# Mutating a helical minibinder against a DUF3237 protein

The target was a DUF3237 domain-containing protein from Actinomycetota, and the sequence used may represent just one domain of it. The binding site was a largely hydrophobic patch of β-strands and adjoining loops, with a few acidic side chains.

Target sequence: MPTLTSLCTIVVTLDFTPIGKVGTGLRIDVPFSGVATSSHWDGERPVEGVDYVTIDGNGIQQLDIRGRIGTGKEVVSYRAVGRGNEAGPMELLVFETANEELAHLNSTIAVAVGSVDGNQLTLDVSAVER

Starting binder, 88 residues: NKKKKKLSDELIKLIIKKKKNGEKGNENFIKVIKEVIPNAGKDAMKILKLAFTDDNDEKVLEELKKVLKKATSKISEKELEKLIKKLQ

Here is the predicted structure of the unmutated complex.
């Protein structure tokens, strides 16, 4: 039975950029920026990325995210897929980093649950542990 | 506040008019919607969906008016006047 261990909390501002109705649905690009906090590091680390959202024919948000946490030698790239509705987004995350102290993230799968208030997103990220 | 309610109703009427005229790609329409979003709470994505779809069915427009009414009621009179001017 897998367990969940808190990894970080991400708080970002969303820059909703409508693309329009296309074959797959209503496309919206959502650049975001903010910070991540965690019991695993001191202070805040910057977060930047883009969510390539499609609102499908059933009104479900299909989320496709590329982002970064931290800078310089501590930078971690992540990719997320998810689903969103009125309750907020839920996401699955994988990571890449060249940092030796963070190398365990390269084999980590995480899940996240969040809430949106206007253009603010708060996302609680947990690592899946064996 | 009677003045704030009149301004909110006027802004919503302009948004609906612009949507019905196919102006959802217009720079000022997009900017106005983005300025309403911070006050939309959990309705942010619903406003985006309804405002930027090509569907102008009466039910869609009424639902958009409803969520816009909630969001614009939280916007100051000064800001409402500014948004109205941007759409005129």
């Amino acid at each position: 039975m897998p367990t969940l261990t808190s990894l970080c909390t991400i708080v970002v501002t969303l820059d909703f950029t409508p693309i329009g109705k296309v074959g797959t649905g209503l496309r919206i690009d959502v650049p975001f920026s903010g910070v991540a906090t965690s019991s695993h590091w001191d202070g805040e680390r910057p977060v930047e990325g883009v969510d390539y959202v499609t609102i499908d024919g059933n009104g479900i948000q299909q989320l496709d995210i590329r982002g970064r946490i931290g800078t310089g030698k501590e930078v971690v790239s992540y990719r997320a897929v998810g689903r969103g509705n009125e309750a907020g987004p839920m996401e699955l995350l994988v990571f890449e980093t060249a940092n030796e102290e963070l190398a365990h993230l390269n084999s980590t799968i995480a899940v996240a649950v969040g809430s949106v208030d206007g253009n603010q997103l708060t996302l609680d990220v947990s690592a899946v542990e064996r | 506040n009677k003045k704030k309610k009149k301004l909110s109703d006027e802004l919503i009427k302009l948004i609906i008019k612009k949507k019905k005229n196919g102006e959802k790609g217009n720079e000022n329409f997009i900017k106005v919607i983005k300025e309403v979003i911070p006050n939309a709470g959990k309705d942010a994505m619903k406003i985006l969906k309804l405002a930027f779809t090509d569907d102008n069915d009466e039910k869609v427009l009424e639902e958009l008016k409803k969520v816009l009414k909630k969001a614009t009621s939280k916007i100051s009179e000064k800001e409402l006047e500014k948004l109205i001017k941007k759409l005129q």

Every structure and binding outcome here came from computation, not from experiment.

In the starting model, binder helices 2 and 3 gathered around target Phe16, touching it through Lys34, Ile37, Met45 and Leu48. Binder Lys34 also formed a salt bridge with target Asp15, and binder Phe52 lay against target Pro18 and Leu26. Between the helices, binder Gly41 made a backbone-to-backbone hydrogen bond with target Gly118.

Each round mutated the best binder so far, called the parent sequence.

## Round 1: Pro38Lys + Lys49Tyr

The binder was changed by Pro38Lys + Lys49Tyr, and predicted binding improved. Binder Lys49 had rested on target Ile55, while tyrosine covered target Leu26 too, a reasonable match of ring to aliphatic surface. Binder Lys38 only grazed target Gly118 and Asn119, where proline had sat against Asn119, and binder Ile37 lost its Asn119 contact. Either mutation could have supplied the gain, and both entered the parent sequence.

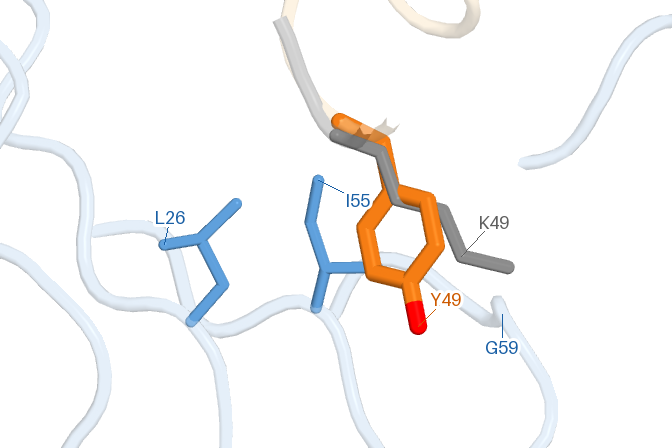
Lys49Tyr beside target Leu26, Ile55 and Gly59, with the old side chain gray, the new one orange and target residues blue. Here and below, any dashes link polar atoms that lie close in one sampled model; the text goes by what most predictions agree on, which may be fewer bonds.

## Round 2: Lys5Glu + Lys38Pro + Ala44Gly

Modelling Lys5Glu + Lys38Pro + Ala44Gly suggested poorer binding than the parent sequence. Binder Pro38 recovered its contact with target Asn119, and position 5 stayed off the interface. Gly44 lost the contact that alanine had made with target Gly118. Glycine also tends to destabilize helices, so it may have contributed, although reverting position 38 could have mattered too.

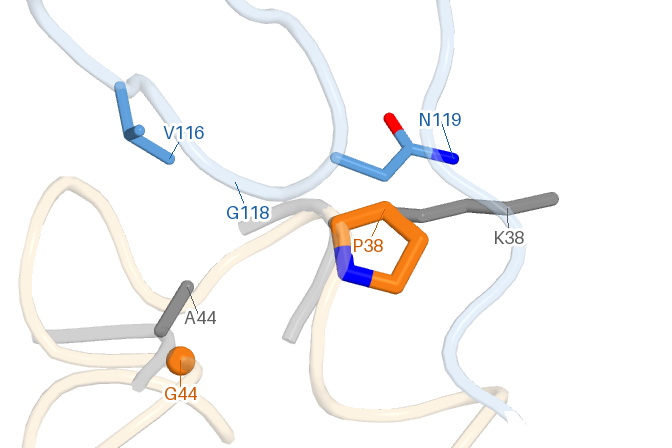
Lys38Pro and Ala44Gly with target Val116, Gly118 and Asn119.

## Round 3: Gly41Leu + Ala44Gly + Phe52Met

With Gly41Leu + Ala44Gly + Phe52Met, the binder was predicted to bind more weakly than the parent sequence. Leu41 kept the backbone hydrogen bond to target Gly118, but Gly44 again lost touch with that residue. Met52 still met target Pro18 and Leu26, though a flexible chain may have covered them less well than a flat ring.

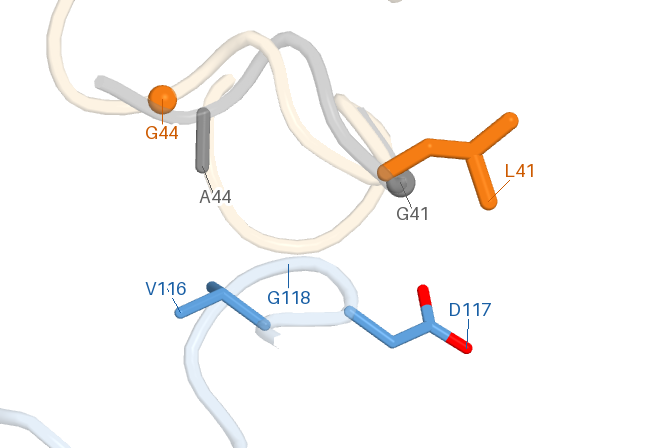
Gly41Leu and Ala44Gly with target Val116, Asp117 and Gly118.

## Round 4: Ile30Val + Tyr49Ala + Thr53Lys

Introducing Ile30Val + Tyr49Ala + Thr53Lys had essentially no net effect on predicted binding, so the parent sequence stayed. Val30 retained isoleucine's contact with target Pro18, and position 53 made no lasting contact either way. Ala49 only skimmed target Leu26 and Ile55. The tyrosine ring therefore seemed dispensable, unless the other mutations compensated.

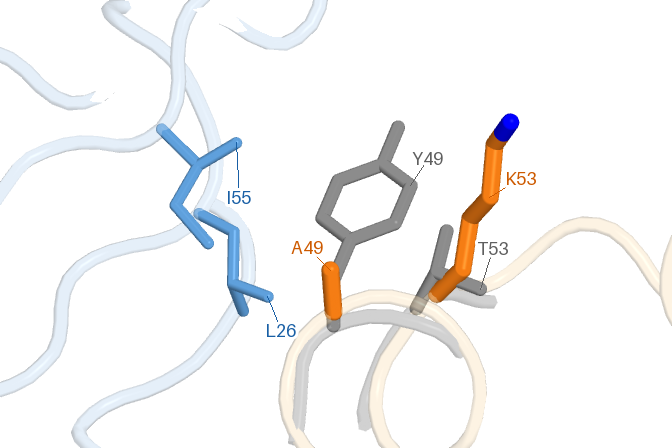
Tyr49Ala and Thr53Lys with target Leu26 and Ile55.

## Round 5: Lys42Arg + Leu48Lys + Phe52His

Calculations on Lys42Arg + Leu48Lys + Phe52His suggested much poorer binding, and gave no reliable placement of the binder. In the parent sequence, Leu48 had covered target Phe16 and Ile28, Phe52 had covered target Pro18 and Leu26, and Lys42 had merely brushed target Glu86 and Val116. Putting charged or polar groups into the hydrophobic contacts was the likely problem.

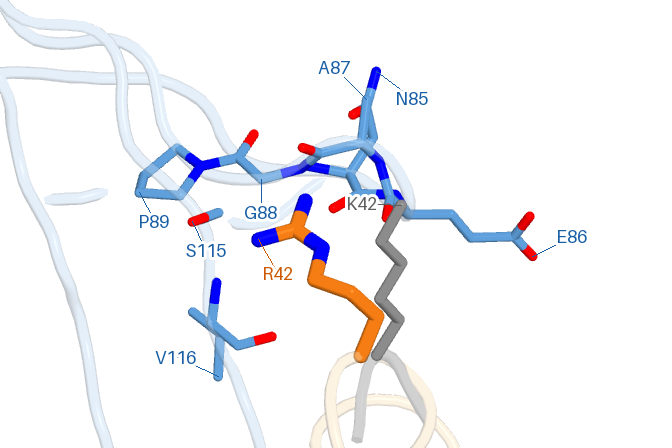
Lys42Arg, overlaid on the earlier design's pose, near target Asn85, Glu86 and Val116.

## Round 6: Lys38Arg + Ala40Thr + Asp54Gln

The Lys38Arg + Ala40Thr + Asp54Gln variant was expected to bind more weakly than the parent sequence. Arg38 stayed as marginal as lysine, Thr40 just reached target Gly118, and Gln54 lost a faint contact with target Lys21. Binder Ala44 shifted from target Gly118 to Phe16. These small changes offered no clear explanation.

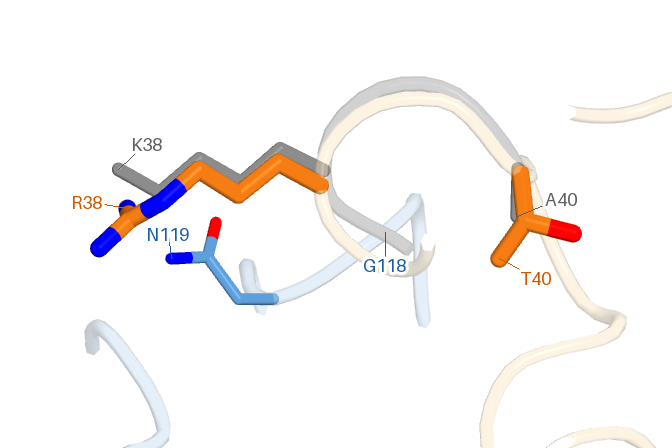
Lys38Arg and Ala40Thr with target Gly118 and Asn119.

## Round 7: Ile37Ala + Thr72Leu

The binder received Ile37Ala + Thr72Leu, and predicted binding fell sharply. Ala37 still touched target Phe16, position 72 remained off the interface, and binder Lys34 and Lys38 even gained contacts. The contacts did not account for the loss, though thinner packing around target Phe16 or a disturbed binder core might have.

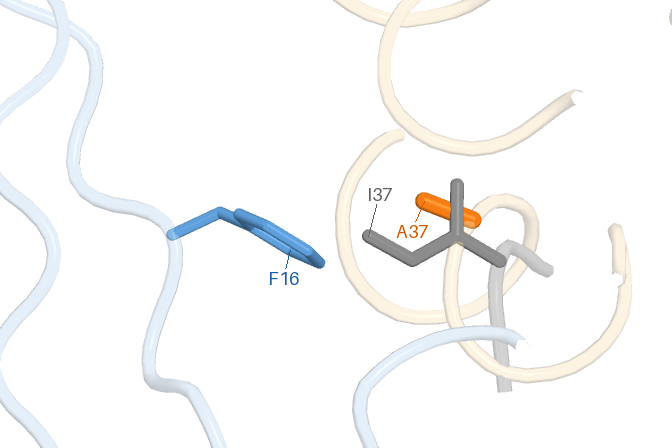
Ile37Ala beside target Phe16.

## Round 8: Ala44Pro + Met45Thr

Modelling Ala44Pro + Met45Thr pointed to poorer binding. Binder position 44 traded target Gly118 for Val116. Thr45 kept methionine's contacts with target Ile55 and Gln61 and added a hydrogen bond to the latter, but no longer reached target Phe16. The polar bond may have been a poor exchange for hydrophobic reach.

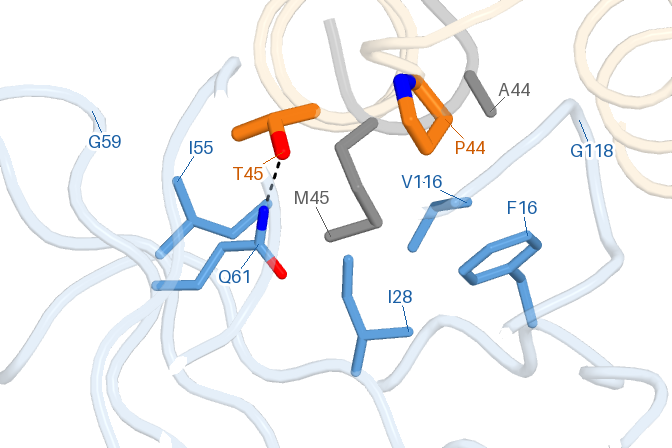
Ala44Pro and Met45Thr with target Phe16, Ile55, Gln61, Val116 and Gly118.

## Round 9: Ile30Glu + Ala44Leu + Met45Glu

With Ile30Glu + Ala44Leu + Met45Glu, the binder was predicted to bind far more weakly, and its position on the target became uncertain. Ile30 had rested on target Pro18, and Met45 on target Phe16, Ile55 and Gln61. Carboxylates are costly to bury against such mostly nonpolar surfaces, and Leu44 may also have crowded the spot where alanine met target Gly118.

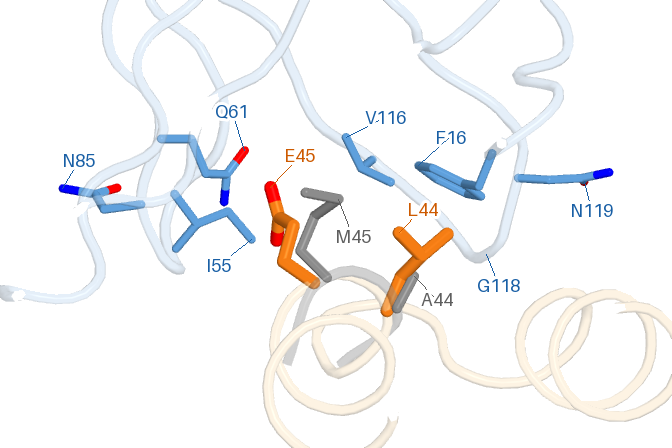
Ala44Leu and Met45Glu, overlaid on the earlier design's pose, near target Phe16, Ile55, Gln61 and Gly118.

## Round 10: Lys31Glu + Ile37Val + Ala44Pro

The binder was changed by Lys31Glu + Ile37Val + Ala44Pro, and predicted binding strengthened. Pro44 touched target Phe16 and Val116 as well as Gly118, alanine's partner. Val37 stayed on target Phe16, and position 31 remained out of contact. Binder Lys38 settled against target Asn119, and binder Met45 reached target Val53.

Proline often suits the start of a helix, and here it plausibly filled space too. That cast suspicion on Met45Thr in round 8, although proline was never tested alone. All three mutations joined the parent sequence.

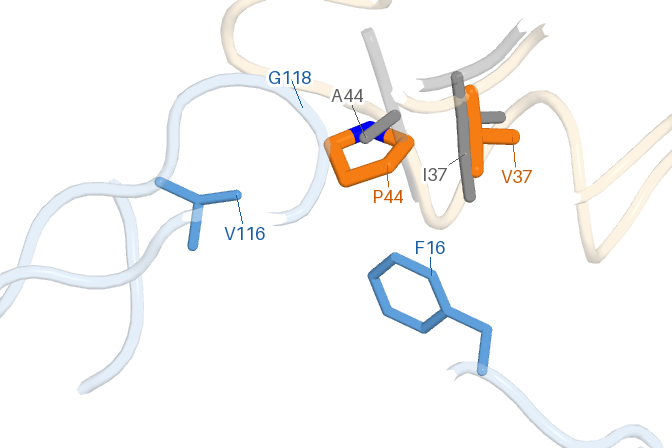
Ile37Val and Ala44Pro with target Phe16, Val116 and Gly118.

## Round 11: Gly41Tyr + Lys42Arg

Evaluating Gly41Tyr + Lys42Arg suggested much poorer computed binding than the new parent sequence. Tyr41 lost the backbone hydrogen bond to target Gly118 and only grazed target Asp117, while Arg42 remained peripheral. Binder Ala40 took over the bond, suggesting that the loop had slipped into a less favorable alignment.

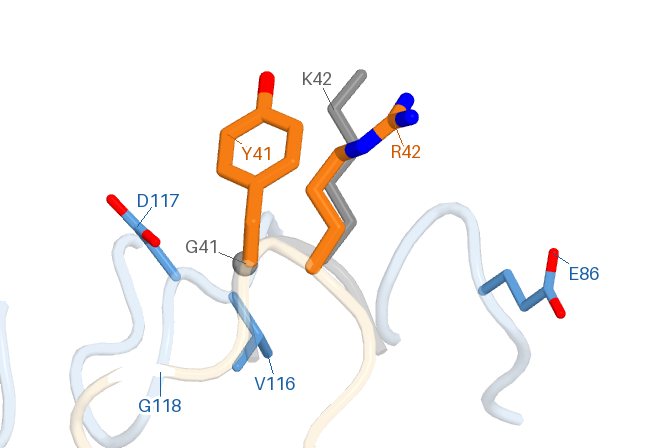
Gly41Tyr and Lys42Arg with target Glu86, Val116, Asp117 and Gly118.

## Round 12: Lys34His + Lys42Leu

The Lys34His + Lys42Leu variant was predicted to bind far more weakly. His34 replaced the salt bridge to target Asp15 with a hydrogen bond and leaned on target Thr17 and Pro18. Position 42 moved its light contact from target Glu86 and Val116 to Gly118. Binder Val37 left target Phe16, binder Lys38 left target Asn119, and the Gly41 backbone bond disappeared. New contacts elsewhere apparently could not repay those losses.

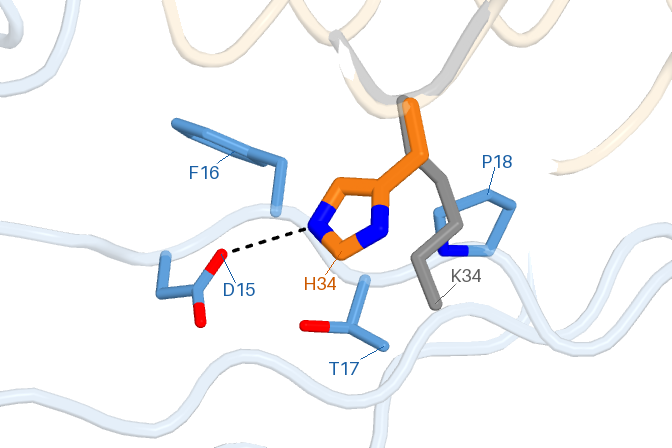
Lys34His with target Asp15, Phe16, Thr17 and Pro18, the old binder overlaid on the new pose.

## Round 13: Ala40Ile + Met45Thr + Phe52Arg

Introducing Ala40Ile + Met45Thr + Phe52Arg severely impaired predicted binding and left no trustworthy model of the complex. Ala40 had hardly touched the target, whereas Met45 had spanned target Phe16, Val53, Ile55 and Gln61. Shortening that side chain while placing a charge at position 52, opposite target Pro18 and Leu26, probably undermined both hydrophobic anchors.

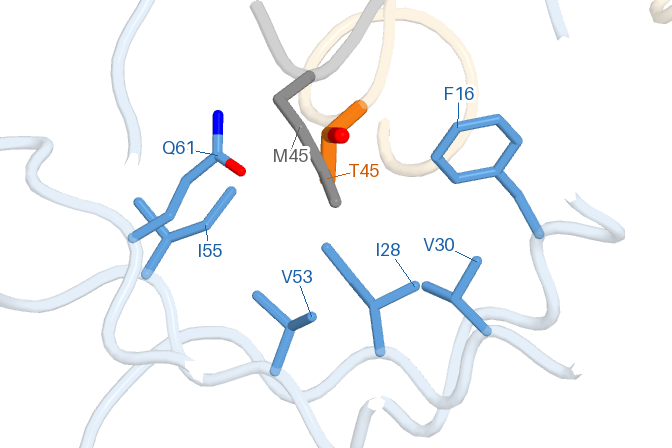
Met45Thr with target Phe16, Ile28, Val30, Val53, Ile55 and Gln61.

## Round 14: Gly25Tyr + Asp43Leu + Met45Phe

Modelling Gly25Tyr + Asp43Leu + Met45Phe suggested better binding. Phe45 kept all of methionine's partners and added target Ile28 and Val30. Binder Asp43 had sat close to the equally negative target Glu86, and leucine preserved the contact without that repulsion. Tyr25 lightly brushed target Ile19, Gly20 and Lys21, which glycine had not reached. Fuller packing and charge relief were both plausible contributors, and all three mutations were carried forward.

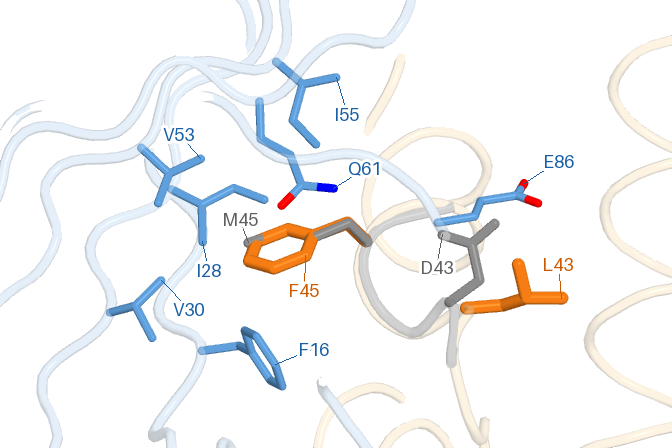
Asp43Leu and Met45Phe with target Phe16, Ile28, Val30, Val53, Ile55, Gln61 and Glu86.

## Round 15: Ala40Lys + Phe45Tyr

With Ala40Lys + Phe45Tyr, the binder was expected to bind far more weakly than the updated parent sequence. Tyr45 lost target Ile28 and Val30, Lys40 lost alanine's faint contact with target Gly118, and binder Pro44 came away from target Val116 and Gly118. The added hydroxyl may have kept the ring from seating among nonpolar side chains, though the lysine could have shared the blame.

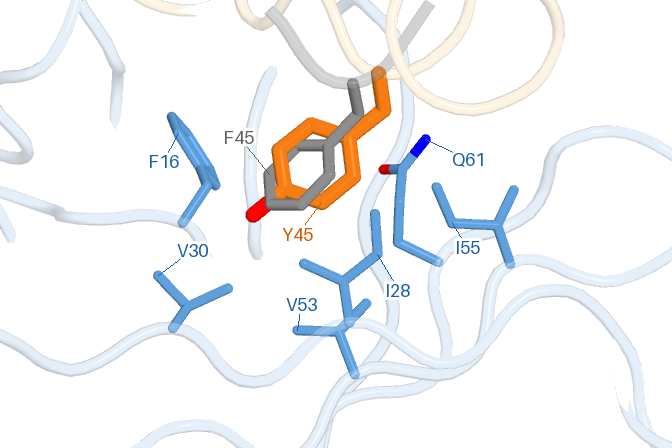
Phe45Tyr with target Phe16, Ile28, Val30, Val53, Ile55 and Gln61.

## Round 16: Pro44Ile + Phe45Ser + Tyr49Phe

The binder was changed by Pro44Ile + Phe45Ser + Tyr49Phe, and predicted binding dropped steeply. Ser45 hydrogen-bonded to target Gln61 but gave up all of phenylalanine's hydrophobic partners. Ile44 lost target Phe16 and only skimmed target Val116, Gly118 and Asn119. Phe49 kept target Leu26 and Ile55, so positions 44 and 45 were the likelier causes.

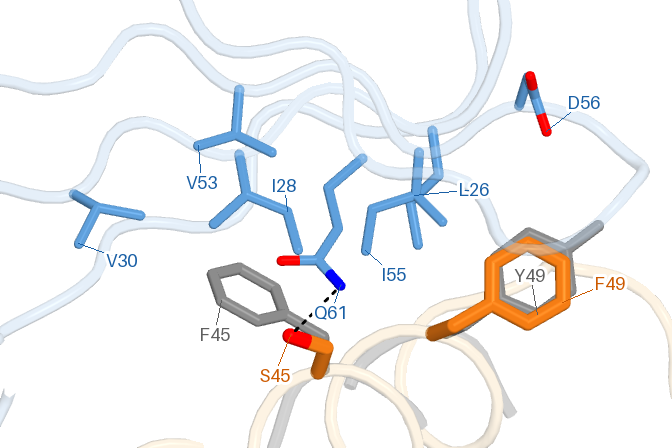
Phe45Ser and Tyr49Phe with target Leu26, Ile28, Val30, Val53, Ile55 and Gln61.

## The best design

The best design came from round 14, with predicted binding far better than at the start and a confidently modelled interface. It carried Gly25Tyr + Lys31Glu + Ile37Val + Pro38Lys + Asp43Leu + Ala44Pro + Met45Phe + Lys49Tyr.

Final sequence: NKKKKKLSDELIKLIIKKKKNGEKYNENFIEVIKEVVKNAGKLPFKILYLAFTDDNDEKVLEELKKVLKKATSKISEKELEKLIKKLQ

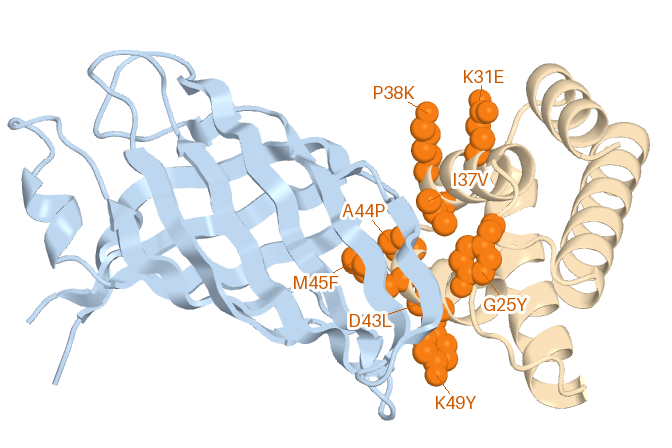
The final complex, with the target pale blue, the binder pale orange and side chains that differ from the start as orange spheres.

## What this target wants from a binder

The predictions favored hydrophobic coverage of target Phe16 and the neighboring strands. That meant phenylalanine at binder position 45, reaching target Ile28 and Val30, supported by Leu48, Phe52 and a branched aliphatic residue at 37. Compact Pro44 fitted well against target Phe16, Val116 and Gly118, while position 49 seemed more forgiving.

Around that patch, the models favored binder Lys34 paired with target Asp15, Gly41 bonded to the backbone of target Gly118, and an uncharged residue at 43 beside target Glu86.

Because mutations always came in groups, the individual warnings are inferences. The predictions argued against polar or charged side chains at binder positions 45, 48 and 52, including even tyrosine at 45. They also disfavored glycine at 44, alanine at 37, histidine at 34 and bulky residues at 41. Variants that traded hydrophobic contact at position 45 for a hydrogen bond to target Gln61 were consistently predicted to bind worse.